# A nanobody against a peptidase S24/S26A/S26B/S26C domain-containing protein

Target sequence, from Pseudomonadota: MTGNQEHAEIKSCAEAEPYALRVIGDSMAPEFLEGHILIVDPAMPPQHGAYVIIDYQGETTFRQFILENGRKFLKALNSAYPVVELVENYSMRGVVVQRASRRRKDHKHYY

Starting nanobody (VHH) sequence: EVQLVESGGGLVQAGGSLRLSCVASGITIKNKPMAWYRQPPGNERDWVATIYKTLTVYADSVKGRFTVSRDNAKNTLYLQMNSLEPEDTATYYCWDSKNKIWGQGTLVTVSS

Predicted complex (target, then binder):
């Protein structure tokens, strides 16, 4: 293990280390299913269509980041969840760069 | 031209160890998510491990026994396999998902 990266560099976005999360729930179904592993990079700048871990209005969520005509939205891929416009301060926890899964056909690159 | 070339496979007794290498050319593996997969005889390819920057992530079946690493100066990805079991018998591939490139694979046979 290369040092305690979490202790030394966690507060800087440019120096934040990638991390893994397990998908819980169905908000990003069918693309992301419970049990999938997300590889997330906090240093990656989000672009339109990126999948993000984001803090907004006191909640941490996993959503698609949408830029449209200068407006920013969080979209769940499951249509049962509302689209949320980002109109206040938010904090990006990182961009999903890869979905890892036991089977190769479920492994997918995002960025 | 992008190529990934695996090596280091062979026949090994259960409980033994092997180290696989994957030499990349035409791309730089630094700061890219790189993965090892394996294909047991007659089965689909299964994910084994991913390395991305400082992060390593392993399939449950190999956690604690396998270690993925890389040498950026040699543009080479490694898989250290310890405590091998017959169920680890497979052709092992490295994979660059961004360029969708597989290597040719290297066969690991673990005998009981």
């Amino acid at each position: 293990m290369t040092g305690n990266q979490e202790h030394a560099e966690i507060k800087s976005c440019a120096e934040a280390e990638p991390y893994a999360l397990r998908v819980i729930g169905d908000s990003m179904a069918p693309e992301f299913l419970e049990g999938h592993i997300l590889i997330v990079d906090p240093a990656m700048p989000p672009q339109h269509g990126a999948y993000v871990i984001i803090d907004y209005q006191g909640e941490t969520t996993f959503r698609q980041f949408i830029l449209e005509n200068g407006r920013k939205f969080l979209k769940a891929l499951n249509s049962a969840y509302p689209v949320v416009e980002l109109v206040e301060n938010y904090s990006m926890r990182g961009v999903v760069v890869q979905r890892a899964s036991r089977r190769r056909k479920d492994h997918k690159h995002y960025y | 031209e992008v190529q990934l070339v695996e090596s280091g496979g062979g026949l090994v007794q259960a409980g033994g160890s092997l180290r696989l290498s994957c030499v990349a050319s035409g791309i730089t593996i630094k700061n890219k998510p790189m993965a090892w997969y394996r294909q047991p005889p007659g089965n689909e390819r299964d994910w084994v491990a991913t390395i991305y920057k400082t992060l390593t992530v392993y399939a449950d079946s190999v956690k604690g026994r396998f270690t993925v690493s890389r040498d950026n100066a040699k543009n080479t990805l490694y898989l250290q396999m310890n405590s091998l079991e017959p169920e680890d018998t497979a052709t092992y591939y490295c994979w660059d998902s961004k360029n969708k490139i597989w290597g040719q694979g290297t066969l690991v046979t673990v005998s009981s």

The site combined strands bearing target Tyr19, Ile39, Asp41, Val97 and Gln98, a loop with Glu17 and Pro18, and a basic stretch from Arg102 to His109. The binder's CDR2 lay against the region around Pro18, Ile39 and Asp41. CDR1 and CDR3 met target Gln98 and His109, while framework residues Tyr37, Trp47 and Trp102 lined the basic stretch. Numbering is sequential along each chain and follows no antibody scheme.

All structures and changes in binding described here were computed, not measured. Each round made one replacement in the working design, the best found up to then, and was judged against it.

## Round 1: Lys98 to Gln

Predicted affinity following the replacement of binder Lys98 by Gln turned out higher. The CDR3 lysine had rested against target His109, whereas the glutamine made no lasting contact. The benefit may have come from removing a positive charge near the target's basic stretch. Gln98 entered the working design.

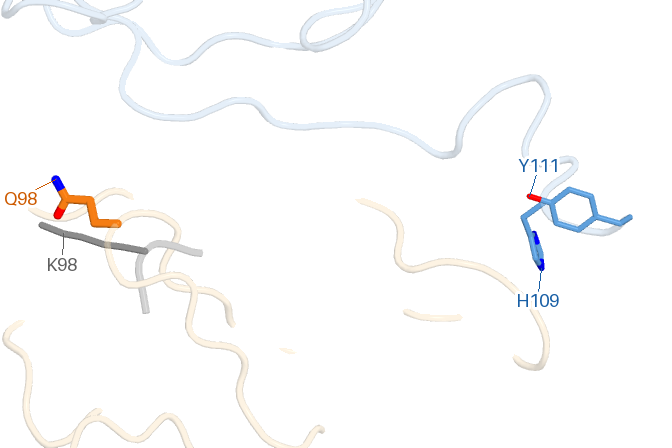
Binder Lys98 to Gln near target His109 and Tyr111, with the old side chain in gray, the new one in orange and target residues in blue. The close-ups each come from a single predicted structure, whose polar contacts are dashed; the text counts only contacts that most of the models share.

## Round 2: Ser97 to Glu

For binder Ser97 to Glu, modelled binding was stronger. The serine had hydrogen-bonded to target Gln98, and the longer glutamate kept that bond while also packing against the residue. The pose shifted, and binder Thr50 took over from Pro33 in touching target Gln98. Greater reach and a charge complementary to the basic stretch could both have helped. Glu97 was kept.

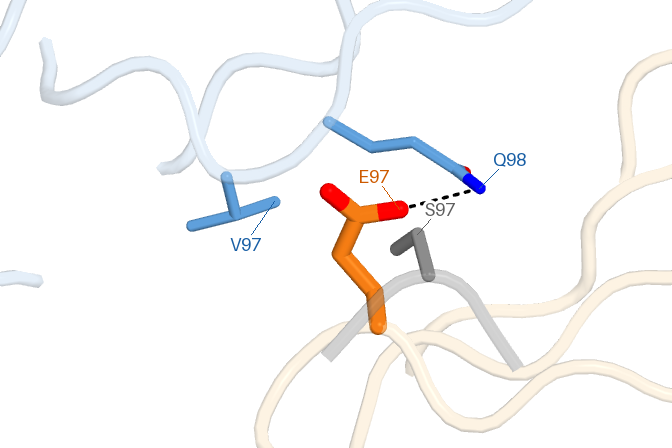
Binder Ser97 to Glu, with target Val97 and Gln98.

## Round 3: Leu55 to Tyr

The binder Leu55 to Tyr mutation severely compromised predicted affinity. The CDR2 leucine had nestled against target Pro18, Tyr19 and Ile39, and with tyrosine no reliable pose emerged. This hydrophobic patch probably suited a compact, branched side chain better than a long, rigid ring. Leu55 stayed.

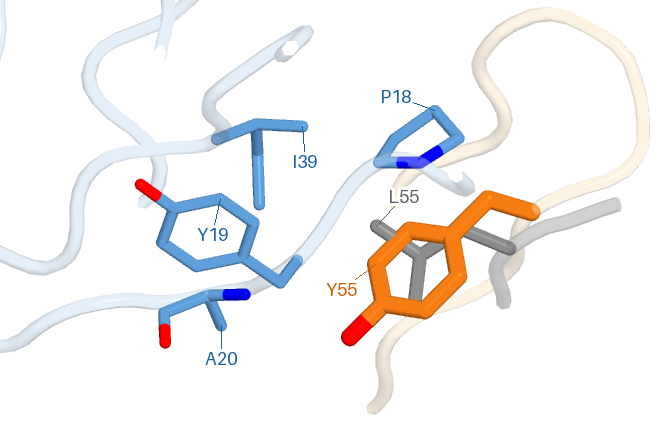
Binder Leu55 to Tyr, with target Pro18, Tyr19, Ala20 and Ile39.

## Round 4: Tyr52 to His

Computed affinity after binder Tyr52 to His was essentially unchanged. The tyrosine had packed against target Pro18, Ile39, Asp41 and Val97 and hydrogen-bonded to Asp41. Histidine preserved all of this except the Val97 contact, although binder Thr50 also left target Gln98. A smaller ring able to donate a hydrogen bond apparently sufficed. With nothing gained, Tyr52 was retained.

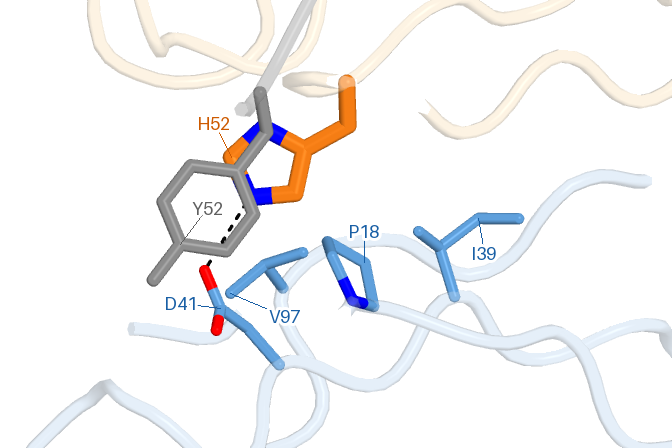
Binder Tyr52 to His, with target Pro18, Ile39, Asp41 and Val97.

## Round 5: Tyr52 to Asp

For binder Tyr52 to Asp, predicted binding was far weaker, and the complex could not be modelled with confidence. Aspartate lacked the ring that had covered target Pro18, Ile39 and Val97. It would also have set a carboxylate beside target Asp41 in place of a hydrogen-bond donor. The replacement was discarded.

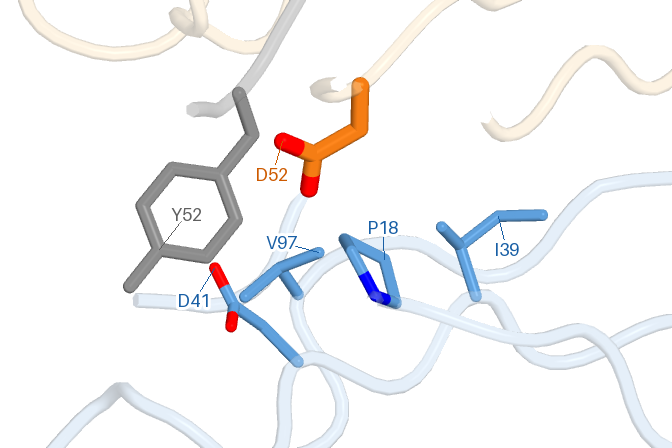
Binder Tyr52 to Asp, with target Pro18, Ile39, Asp41 and Val97.

## Round 6: Pro33 to Asp

The binder Pro33 to Asp mutation boosted predicted affinity. By this stage the CDR1 proline lay against target Val97, whereas the aspartate hydrogen-bonded to target Gln98 and His109. As the pose shifted, binder Tyr37 gained contact with target Arg104, and binder Trp47 touched target Ile37 and formed a backbone hydrogen bond with Arg102. Binder Thr50 lost its hold on target Gln98, and binder Glu97 stopped packing there.

An acceptor seemed to suit these polar neighbours, though the reseated framework may have shared the credit. Asp33 was carried forward.

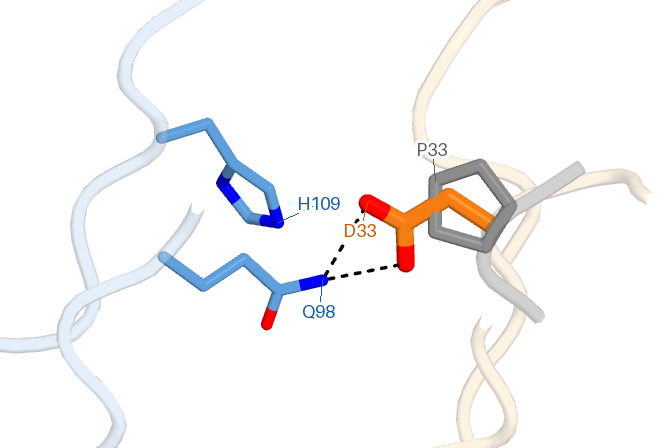
Binder Pro33 to Asp, with target Gln98 and His109 and the old binder laid onto the new pose.

## Round 7: Lys30 to Glu

Predicted affinity following binder Lys30 to Glu stayed about level. Neither side chain at this CDR1 position made persistent contact with the target, so reversing a charge away from the interface seemed to matter little. Lys30 remained.

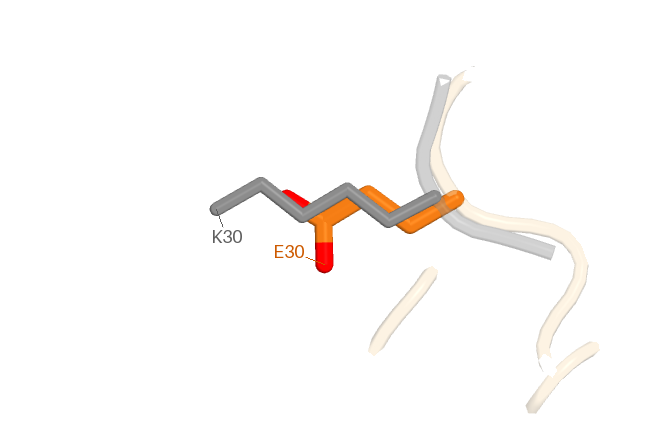
Binder Lys30 to Glu, with no target residue close enough to be drawn.

## Round 8: Leu55 to Phe

For binder Leu55 to Phe, computed binding was much weaker. Leucine's fit against target Pro18, Tyr19 and Ile39 gave way to an uncertain pose. Since phenylalanine has no hydroxyl, the ring itself was the likelier difficulty with tyrosine too. Leucine was kept.

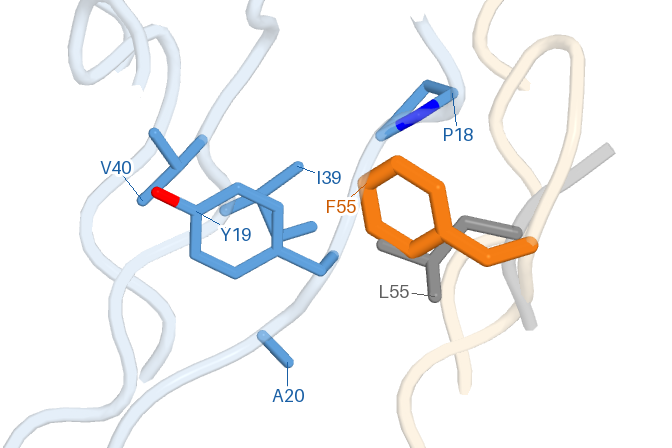
Binder Leu55 to Phe, laid onto the earlier design's pose, with target Pro18, Tyr19, Ala20, Ile39 and Val40.

## Round 9: Leu55 to Trp

The binder Leu55 to Trp mutation sharply reduced predicted affinity. No dependable pose was found for this still larger side chain. The space that leucine filled beside target Pro18, Tyr19 and Ile39 appeared too confined for an aromatic group, and the working design stood.

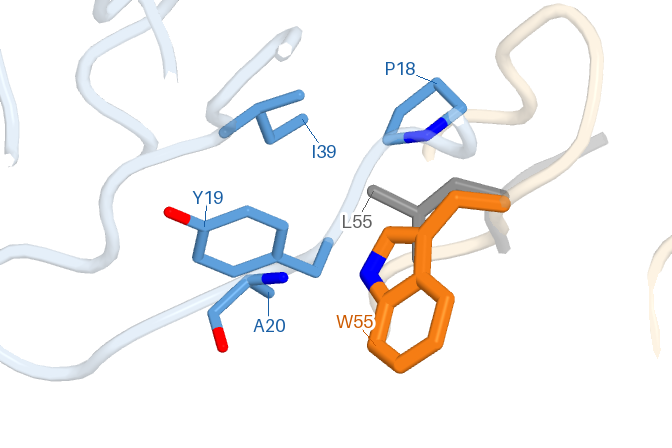
Binder Leu55 to Trp, laid onto the earlier design's pose, with target Pro18, Tyr19, Ala20 and Ile39.

## Round 10: Tyr52 to Thr

Modelled affinity after binder Tyr52 to Thr was far lower, with no trustworthy placement of the binder. Threonine has a hydroxyl, but was probably too short to bond to target Asp41 while covering Pro18 and Ile39, as both tyrosine and histidine had done. It was not adopted.

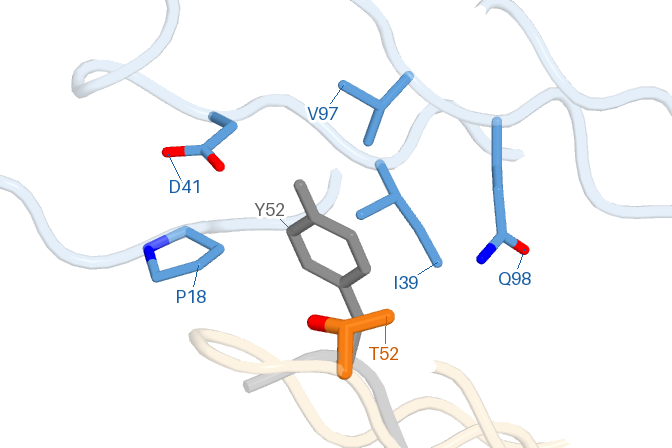
Binder Tyr52 to Thr, laid onto the earlier design's pose, with target Pro18, Ile39, Asp41, Val97 and Gln98.

## Round 11: Glu97 to Lys

For binder Glu97 to Lys, predicted binding fell steeply. In the working design the glutamate now lay against target His109 and hydrogen-bonded to it, while the lysine variant had no convincing pose. The replacement removed an acceptor and brought positive charge toward the basic stretch, either of which could have hurt. Glu97 stayed.

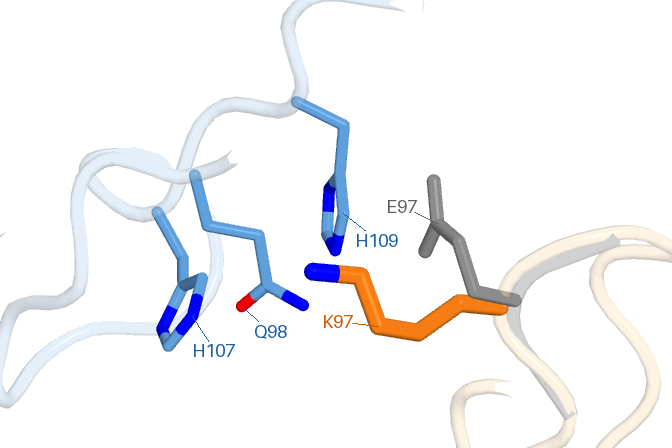
Binder Glu97 to Lys, laid onto the earlier design's pose, with target Gln98, His107 and His109.

## Round 12: Trp95 to Arg

The binder Trp95 to Arg mutation raised predicted affinity. The CDR3 tryptophan had only grazed target Arg104, and the arginine sat close to that same residue, a normally unfavorable meeting of like charges. Binder Gln98 gained contact with target Tyr111, but binder Trp47 stopped packing against target Arg102, and binder Glu97 lost its hydrogen bond to target His109. These contacts did not readily explain the gain. Arg95 joined the working design.

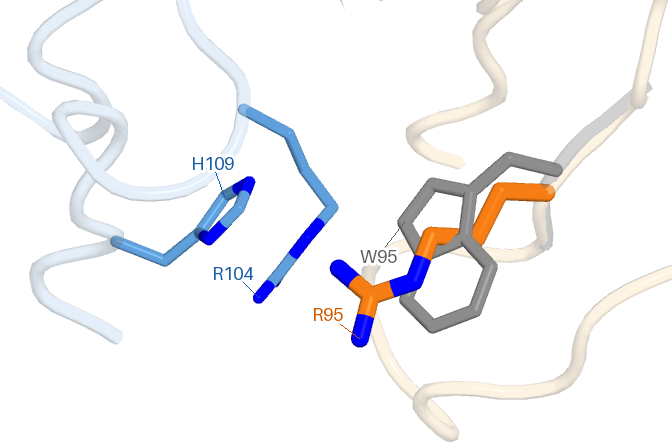
Binder Trp95 to Arg, with target Arg104 and His109.

## Round 13: Leu55 to Phe

Predicted affinity following binder Leu55 to Phe, now alongside Arg95, was again far lower. Leucine still lay against target Pro18, Tyr19 and Ile39, and phenylalanine again left the pose unresolved. The change in CDR3 had evidently not made a ring acceptable here, so Leu55 remained.

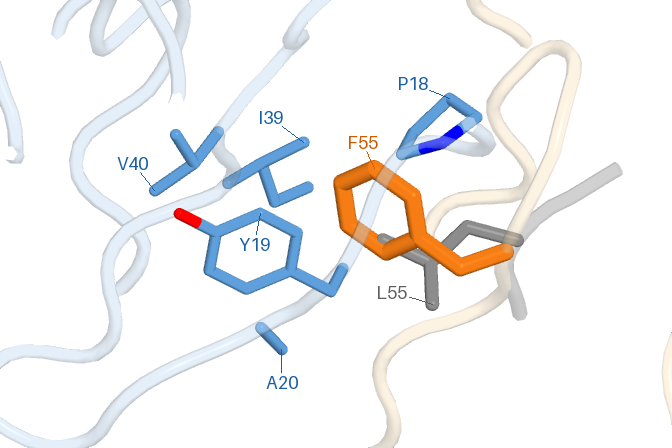
Binder Leu55 to Phe, laid onto the earlier design's pose, with target Pro18, Tyr19, Ala20, Ile39 and Val40.

## Round 14: Glu97 to Ala

For binder Glu97 to Ala, computed binding was much weaker. Both side chains touched target His109, so contacts alone did not account for the drop. Together with the serine and lysine results, it suggested that glutamate's negative charge mattered even without a hydrogen bond. Glu97 was retained.

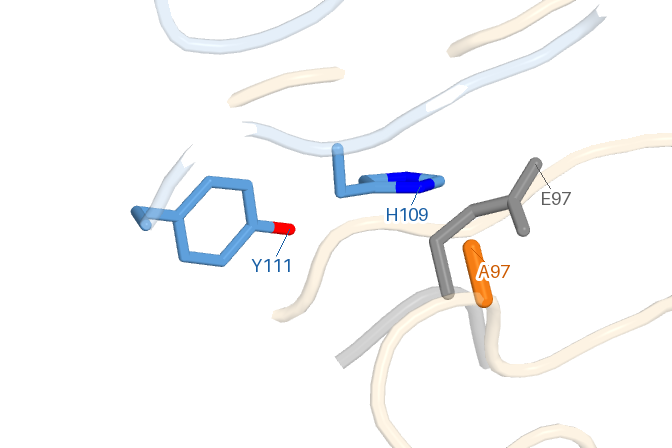
Binder Glu97 to Ala, with target His109 and Tyr111.

## Round 15: Met34 to Ile

The binder Met34 to Ile mutation left predicted affinity about the same. Neither residue at this CDR1 position engaged the target consistently, and exchanging one hydrophobic side chain for another presumably disturbed little. Met34 stayed.

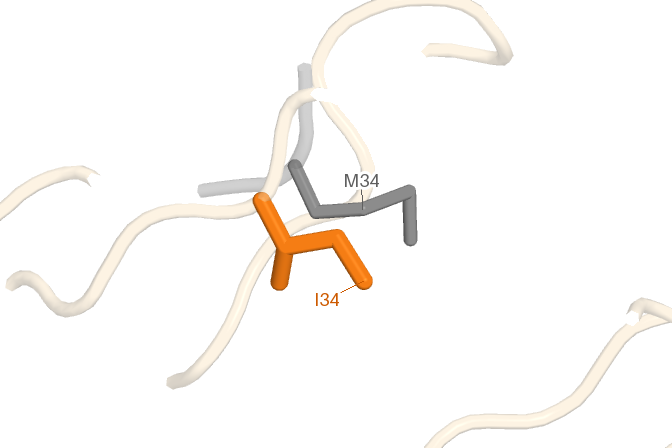
Binder Met34 to Ile, with no target residue close enough to be drawn.

## Round 16: Tyr52 to Asn

Predicted affinity after binder Tyr52 to Asn turned out far lower, and no reliable pose was obtained. Asparagine is neutral and could in principle donate a hydrogen bond to target Asp41, but it lacks a ring to lay across Pro18 and Ile39. Charge repulsion was therefore probably not the whole explanation for the aspartate result. Tyr52 was kept.

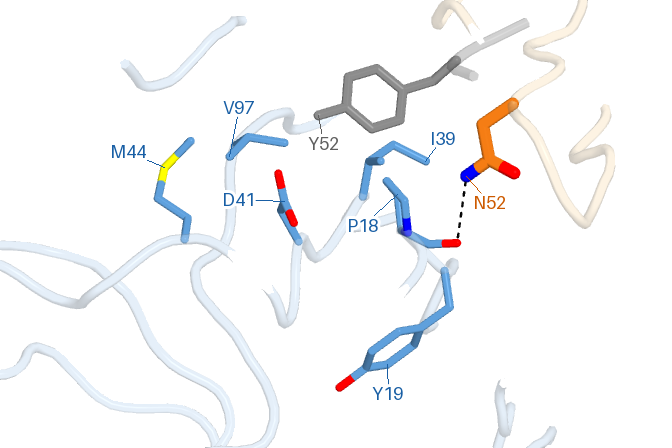
Binder Tyr52 to Asn, with target Pro18, Tyr19, Ile39, Asp41, Met44 and Val97.

## The resulting design

The best design came from round 12 and carried Pro33 to Asp, Trp95 to Arg, Ser97 to Glu and Lys98 to Gln. It was predicted to bind far better than the starting nanobody, with a confidently modelled interface.

Final sequence: EVQLVESGGGLVQAGGSLRLSCVASGITIKNKDMAWYRQPPGNERDWVATIYKTLTVYADSVKGRFTVSRDNAKNTLYLQMNSLEPEDTATYYCRDEQNKIWGQGTLVTVSS

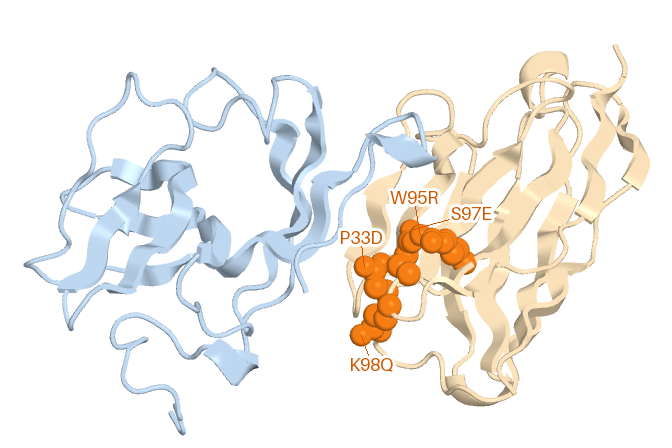
The final complex, with the target in pale blue, the binder in pale orange and the side chains that differ from the start as orange spheres.

## What the target wants from a binder

In CDR2, the predictions favored a hydrogen-bonding ring at position 52, Tyr or His, to cover target Pro18 and Ile39 and reach Asp41. At position 55 they favored leucine against target Pro18, Tyr19 and Ile39. Short polar residues at 52 and aromatic ones at 55 were the choices to avoid.

Near target Gln98, His109 and Tyr111, they favored acidic side chains at binder positions 33 and 97 and neutral glutamine at 98. Asp33 ended up hydrogen-bonded to target Gln98 and Tyr111. Lysine was disfavored at 97 and 98, as was alanine at 97. Negative charge was no general rule, however: it brought nothing at position 30, and arginine was preferred to tryptophan at 95 for unclear reasons.

Other contacts in the final model were never tested by replacement. Binder Lys53 and Thr54 engaged target Asp41 and Glu17, respectively. In the framework, Arg45 and Trp47 formed backbone hydrogen bonds with target Arg104 and Arg102, while salt bridges joined binder Glu44 to target Arg103 and Lys105, Asp46 to Arg102, and Asp60 to Arg22. Overall, the predictions favored a closely fitted CDR2 on the hydrophobic patch, with acidic partners placed along the target's basic stretch.